The target is a protein from Agaricomycetes fungi that contains the alpha-beta domain of large ribosomal subunit protein uL6. Its binding site is mostly helical, with hydrophobic side chains set among polar and charged ones, and with loops and a little strand making up the rest.

Target sequence: MRPRGVALRSFSTSNVARAHTSNIGKQPIKFPPTVSLTPSPNGTSLHVQGPLGSTSVPLTPYMSIEFPSPDVLALGVENAEEKKQRSMWGLTRTLINNAVIGMTEGFSVPLYLVGVGYRATLEEDPRGKEDGRSGMRLNMKLGYSHSVFVPVPAHIKAEVPYATKILLSCTDKHLLGLFAAQVRKWRPPEPYKGKGIFVGDETIRIKAVKKK

Starting design, a minibinder of 65 residues: GQEELIERNRRYLQENKDKDWTEEELYDMIFEFMLMLQDGGADIEEIIEFSKALIEAIMEFLMSN

Computed backbone of the complex, before any changes:
């Protein structure tokens, strides 16, 4: 029986793999024990599983993933000095981090209704859960001759803590922003009286620069 | 429709291939695309599917020499 002469080649292969991941960025991603991060077998995506659901984050061939400890993911690139690789590395890191936060805590954003008589309530949607609806809808008084009804989609949780504040929550930051934008569109902030639906800490310059 | 929007973003990236794209700019590009899909009447499943296609297009752009 021959000793494992392949051991030297095995060590060499390991060292080559380590060299390919040596361009790891400054900060590994720390994740809670409630999150499972699983690279796909072919390395094209990262599956993120948490208490609030699961999602996938795409990866490029020049990125590598290591787990230096059970609660830390290190994302590396082949050449961090190349600007395009650095940009994609940063985008991917942001997508992973947002997926981790989304699957554990979720994202929230407030909407503020600013204007005389502007108010919102949350009520049952008469169409129930048809067409991806949550079963709830926003009923807004925004100065129109009629109420504005906005169905809340199934992926959004809406609350109305008080009449001029809507709190929206979602596991996906982009989808949260999309629904917030849909609501805001009914009365975008305007510069003359500062009225409208403001998202988060959004501000607007209160001054008429041009009339038309 | 949606395929044309992805191709428009590919063209925009190519027209600005020498720009130092930041992660924030690329992240915002994905969101603006999602807004255009929503304004065009896409449902949530379509928005997710075509946003993945845009991310793949961004990756291809960044991988090209």
């Amino acid at each position: 029986m021959r000793p494992r002469g392949v051991a030297l080649r095995s060590f060499s292969t390991s060292n080559v793999a380590r060299a390919h991941t040596s361009n790891i960025g400054k900060q590994p991603i720390k994740f809670p024990p409630t999150v499972s991060l699983t690279p796909s077998p072919n390395g094209t995506s990262l599956h993120v599983q948490g208490p609030l659901g699961s999602t996938s984050v795409p990866l490029t061939p020049y990125m590598s993933i290591e787990f230096p400890s059970p609660d830390v993911l290190a994302l590396g690139v082949e050449n961090a000095e190349e600007k395009k690789q650095r940009s994609m590395w940063g985008l991917t890191r942001t997508l992973i981090n947002n997926a981790v936060i989304g699957m554990t805590e979720g994202f929230s954003v407030p909407l503020y209704l600013v204007g005389v008589g502007y108010r919102a309530t949350l009520e049952e949607d008469p169409r129930g859960k048809e067409d991806g609806r949550s079963g709830m809808r926003l009923n807004m008084k925004l100065g129109y001759s009629h109420s504005v009804f906005v169905p809340v989609p199934a992926h959004i949780k809406a609350e109305v803590p008080y009449a001029t504040k809507i709190l929206l929550s979602c596991t996906d930051k982009h989808l949260l922003g999309l629904f917030a934008a849909q609501v805001r569109k009914w009365r975008p902030p305007e510069p003359y009286k500062g009225k409208g639906i403001f998202v988060g800490d959004e501000t607007i310059r209160i001054k008429a620069v041009k009339k038309k | 429709g949606q395929e044309e929007l992805i191709e428009r973003n590919r063209r925009y990236l190519q027209e600005n291939k020498d720009k130092d794209w930041t992660e924030e700019e690329l992240y915002d590009m994905i969101f603006e695309f999602m807004l255009m899909l929503q304004d065009g009447g896409a449902d949530i499943e379509e928005i997710i599917e075509f946003s993945k296609a845009l991310i793949e297009a961004i990756m291809e752009f960044l991988m090209s020499n």

One side of the target's site includes Lys84, Ser87, Met88 and Leu91, along with the stretch from Pro58 to Tyr62. The other includes His174, Leu175 and Leu178. The binder meets both with its second and third helices, and also touches the first side with the loop before its second helix.

Every structure and every change in binding described here is predicted by computer, not measured. Each candidate makes one substitution in the incumbent, the best design so far, and is judged against it.

## Candidate 1: I55L

With I55L, computed binding goes down sharply. Ile55, in the binder's third helix, rests against the target's Pro58, whereas the leucine version cannot be placed on the target with confidence. The two residues are equal in size and both hydrophobic, but isoleucine branches closer to the backbone, so the fit here may depend on shape. The starting design remains the incumbent.

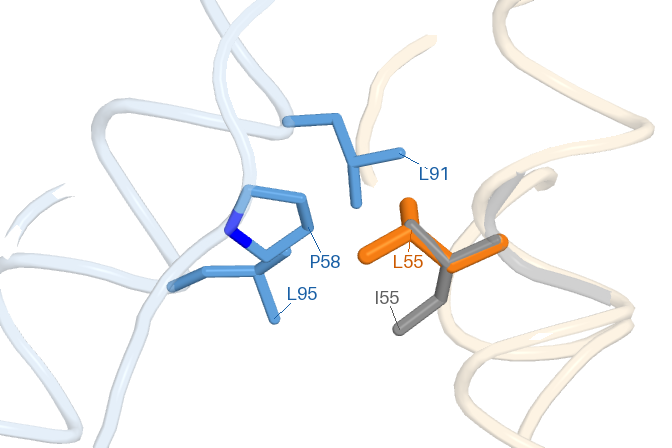
I55L laid onto the earlier pose near Pro58, Leu91 and Leu95, with the old side chain gray, the new one orange and these target residues blue. Here and below, any dashes link polar atoms that lie close in one sampled model; the description keeps to bonds found in a majority of the models.

## Candidate 2: W21N

W21N is far inferior by the score and is dropped. The binder's Trp21 lies in the loop and has a backbone hydrogen bond with the target's Ser87. With asparagine, no reliable bound arrangement emerges. A backbone bond alone does not explain so large a loss; perhaps the bulky indole ring helps hold the loop in shape.

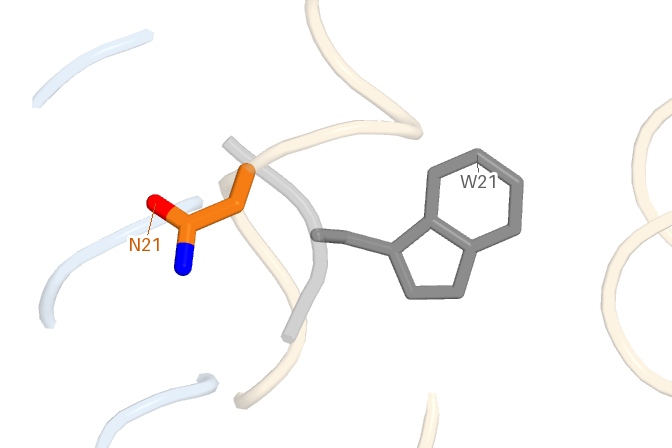
W21N laid onto the earlier pose, with no target residue near enough to be drawn.

## Candidate 3: L62F

Computed binding goes up with L62F. Near the end of the binder's third helix, Leu62 lies against the target's Lys84 and Met88. Phenylalanine keeps both contacts, reaches the target's Ser87 and gains a backbone hydrogen bond with its Tyr62. The broader ring plausibly covers this surface more fully.

Elsewhere, the binder's Asp20 switches its salt bridge from target Lys83 to Arg86, and the binder's Met63 loses touch with target Tyr62. This candidate becomes the incumbent, carrying Phe62 forward.

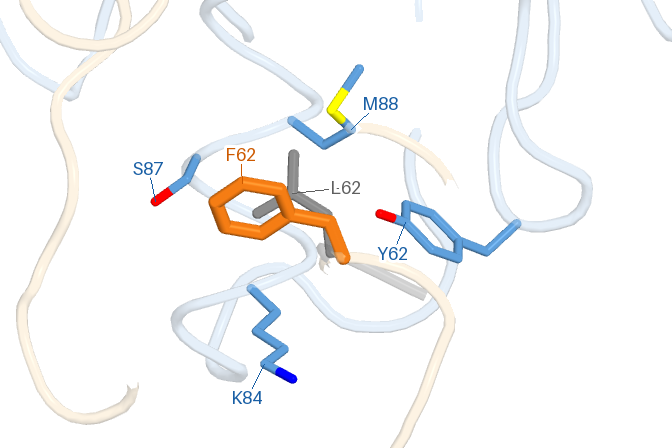
L62F among target residues Tyr62, Lys84, Ser87 and Met88, with the old binder laid onto the new pose.

## Candidate 4: I47H

I47H sends computed binding steeply down. Ile47, in the binder's third helix, makes a hydrophobic contact with the target's Leu178, and the histidine version has no trustworthy position on the target. A flat, polar imidazole is probably a poor replacement for an aliphatic side chain beside leucine, especially if its nitrogens are buried without hydrogen-bond partners. Ile47 stays.

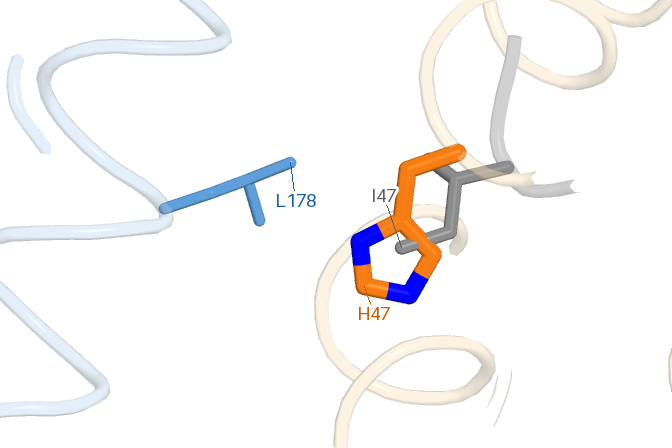
I47H beside the target's Leu178.

## Candidate 5: L35V

L35V leaves computed binding about level. In the binder's second helix, Leu35 also leans on the target's Leu178, which the shorter valine only grazes. The binder's Gln38 loses its hydrogen bond to the backbone of that leucine, while the binder's Ile48 picks up a contact with target Leu175. These changes may offset each other, and the incumbent keeps Leu35.

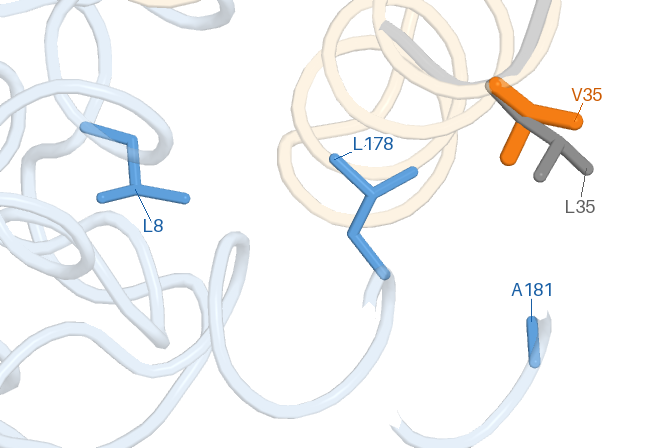
L35V with target residues Leu8, Leu178 and Ala181.

## Candidate 6: W21N

W21N, this time in the design containing Phe62, is again far inferior by the score. The incumbent's Trp21 still has its backbone hydrogen bond with target Ser87, and asparagine again leaves the binder's placement uncertain. Seeing this in two backgrounds strengthens the inference that tryptophan supplies something a small polar side chain cannot. Trp21 is retained.

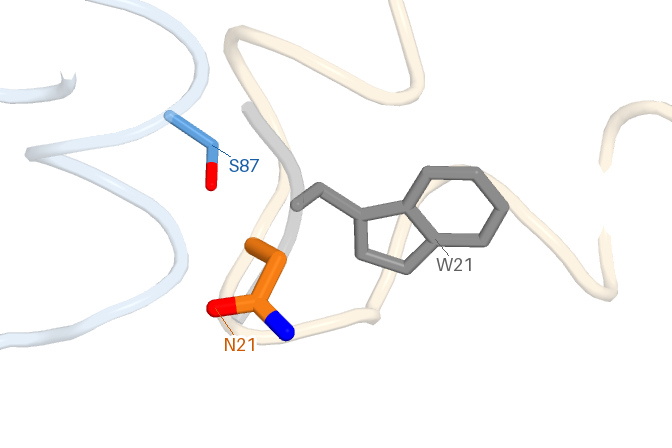
W21N laid onto the earlier pose, next to the target's Ser87.

## Candidate 7: F31L

Under F31L, computed binding goes down a long way. Phe31, in the middle of the binder's second helix, touches the target's Phe11, His174, Gly177 and Leu178. The leucine version yields no dependable model of the complex. Because glycine has no side chain, target Gly177 leaves room on its helix for a broad ring, and leucine may be unable to fill that space. The incumbent is unchanged.

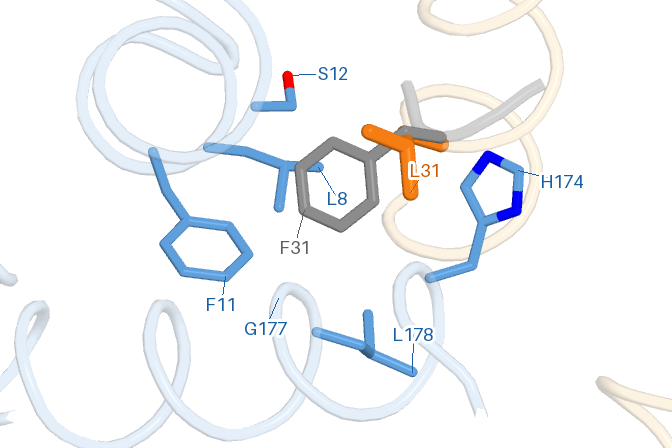
F31L with target residues including Phe11, His174, Gly177 and Leu178.

## Candidate 8: E23G

E23G is far superior by the score. Glu23, at the beginning of the binder's second helix, presses against the target's Ile24 and Gly90, while glycine only brushes the target's Gly90, Leu91 and Thr94. Contact with target Leu175 also passes from the binder's Ile44 to its Ile48.

These contacts do not by themselves explain the size of the gain. One reading is that glutamate crowds the surface, or holds a charge where shedding water is costly, so that removing it lets the helix settle. Gly23 joins Phe62 in the new incumbent.

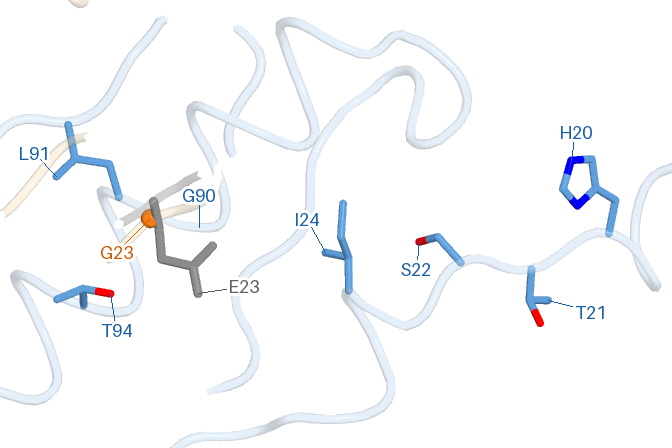
E23G with target residues including Ile24, Gly90, Leu91 and Thr94.

## Candidate 9: M34Y

By the score, M34Y is roughly equal to the incumbent. Methionine and tyrosine at this position in the binder's second helix both meet the target's His174 and Leu178, and the contact with target Leu175 shifts back from binder Ile48 to Ile44. There seems to be room for an aromatic ring, but it finds no additional partner. Met34 is kept.

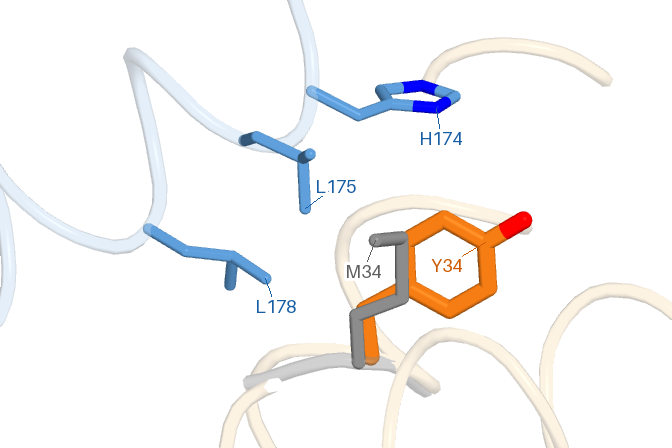
M34Y near the target's His174, Leu175 and Leu178.

## Candidate 10: M59S

Computed binding goes down with M59S. From the binder's third helix, Met59 stretches across the target's Pro58, Leu59, Thr60 and Met88, of which serine reaches only Met88. The binder's Tyr27 also loses target Leu91, and the binder's Phe61 loses both its packing and its backbone hydrogen bond with target Lys84. A long, flexible, nonpolar side chain appears to bridge parts of the target that a short polar one cannot. The substitution is discarded.

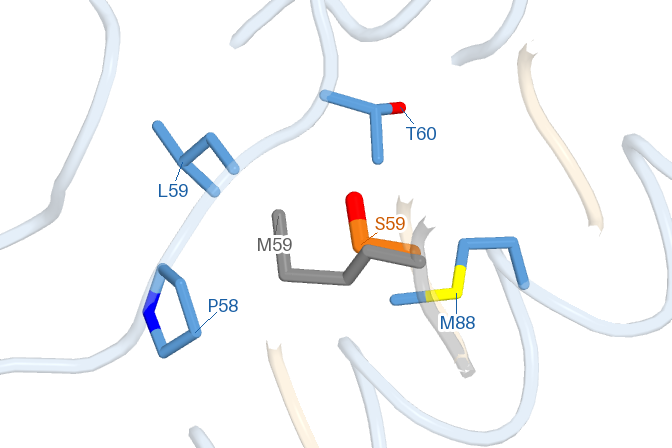
M59S with the target's Pro58, Leu59, Thr60 and Met88.

## Candidate 11: Y27L

The Y27L candidate is inferior by the score. Tyr27, in the binder's second helix, spans both sides of the site, touching the target's Leu91, Thr94, Leu95, Lys173 and His174 and hydrogen bonding to its Asn98. Leucine preserves most of the packing and a backbone hydrogen bond with His174, but loses Lys173 and Asn98. The binder's Ile30 also parts from target Leu91. Tyrosine's reach and hydroxyl group probably add something that hydrophobic bulk alone does not, and it stays.

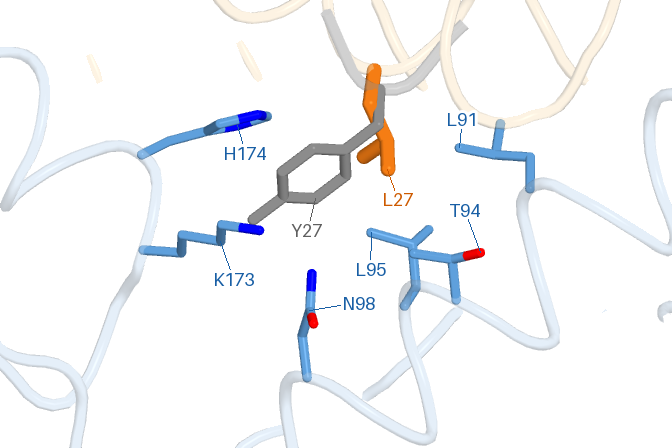
Y27L among target residues Leu91, Thr94, Leu95, Asn98, Lys173 and His174.

## Candidate 12: Q38I

Q38I makes little difference to computed binding. Late in the binder's second helix, Gln38 lies against the target's Leu178 and hydrogen bonds to its backbone. Isoleucine gives up both interactions and makes only glancing contact with target Gln182. That hydrogen bond may be worth little overall, since both partners could otherwise bond to water. The incumbent retains Gln38.

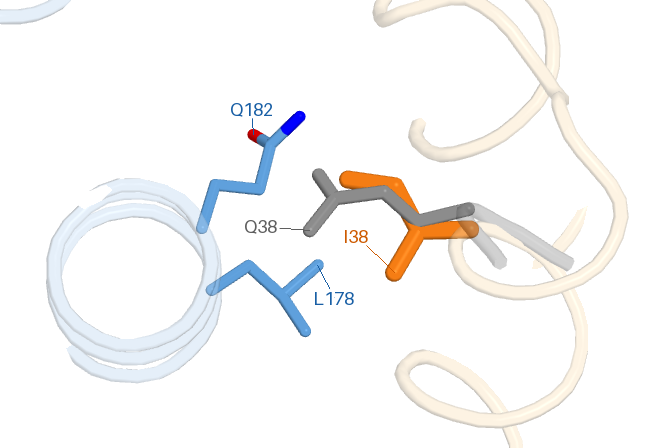
Q38I beside the target's Leu178 and Gln182.

## Candidate 13: D39Q

With D39Q, computed binding holds about steady. Asp39, in the binder's second helix, forms a salt bridge with the target's Lys185, whereas neutral glutamine has no lasting contact with the target. Salt bridges exposed to water often contribute little, which could be the case here. The substitution is not carried forward.

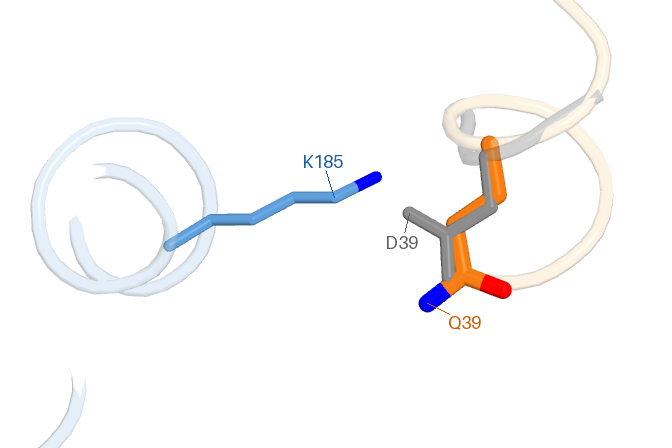
D39Q near the target's Lys185.

## Candidate 14: I44V

I44V is about even with the incumbent by the score. Ile44, early in the binder's third helix, touches His155 in a target loop, and valine does the same. Valine keeps the branch near the backbone while shedding one carbon, which apparently matters little for this contact. Ile44 remains.

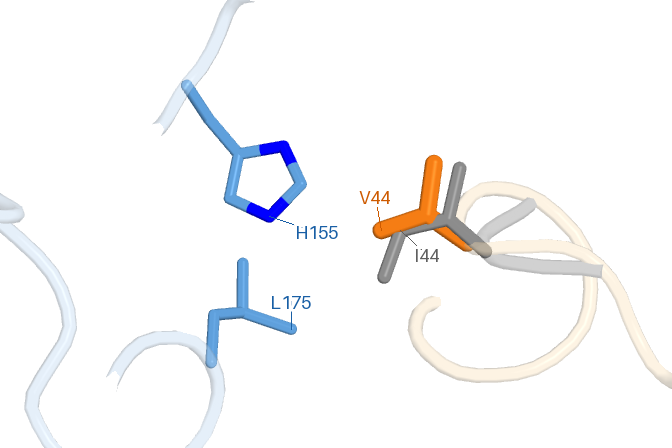
I44V with the target's His155 and Leu175.

## Candidate 15: S51R

S51R makes computed binding go up. Ser51, in the binder's third helix, has no consistent contact with the target. Arginine extends far enough to form a salt bridge with the target's Asp172, and it both hydrogen bonds to and lies against the target's His174. Its length and positive charge likely suit this pair of neighbors.

Meanwhile, the binder's Tyr27 trades packing against target Leu91 for packing against Asn98, and the binder's Ile44 regains target Leu175. This candidate becomes the incumbent.

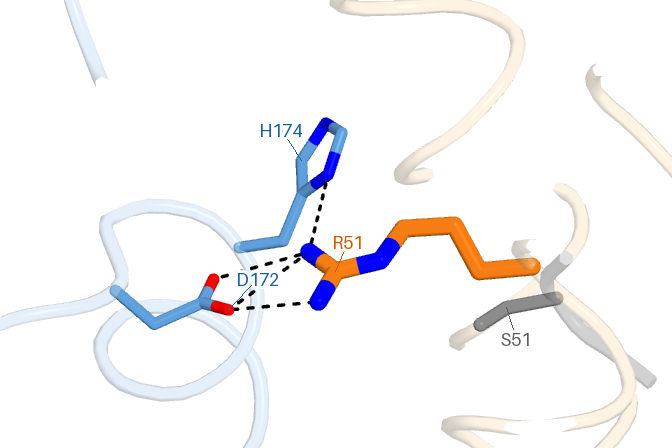
S51R beside the target's Asp172 and His174.

## The best design and what the target favors

Candidate 15 is the best design overall. It combines L62F, E23G and S51R, is far superior to the starting design by the score, and has a confidently predicted interface.

Final sequence: GQEELIERNRRYLQENKDKDWTGEELYDMIFEFMLMLQDGGADIEEIIEFRKALIEAIMEFFMSN

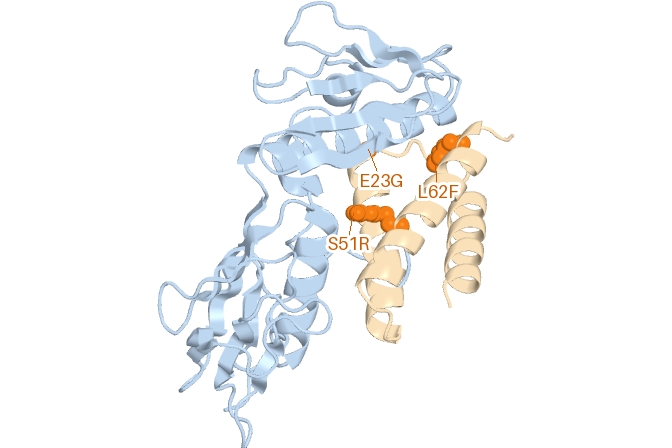
The whole final complex, with the target pale blue, the binder pale orange and the substitutions E23G, S51R and L62F marked by orange spheres.

The predictions favor a binder that covers both sides of the site with well-fitted hydrophobic side chains. Around the target's His174, Gly177 and Leu178, that means an aromatic ring at binder position 31 and isoleucine at 47. Around the target's Met88, it means a long nonpolar residue at binder position 59 and phenylalanine in preference to leucine at 62. The binder's Tyr27 links the two sides while hydrogen bonding to target Asn98. Glycine is favored over glutamate at binder position 23, facing target Gly90, and arginine over serine at 51, within reach of target Asp172 and His174.

The substitutions to avoid, according to the predictions, are the polar replacements tried at binder positions 21, 47 and 59, and leucine in place of Tyr27, Phe31 or Ile55. The binder's Trp21 and Ile55 are worth keeping even though their direct contacts give little hint of their importance. Binder positions 34, 35, 38, 39 and 44 each tolerate the one alternative tried, making them the likeliest places to vary the sequence at little cost to computed binding.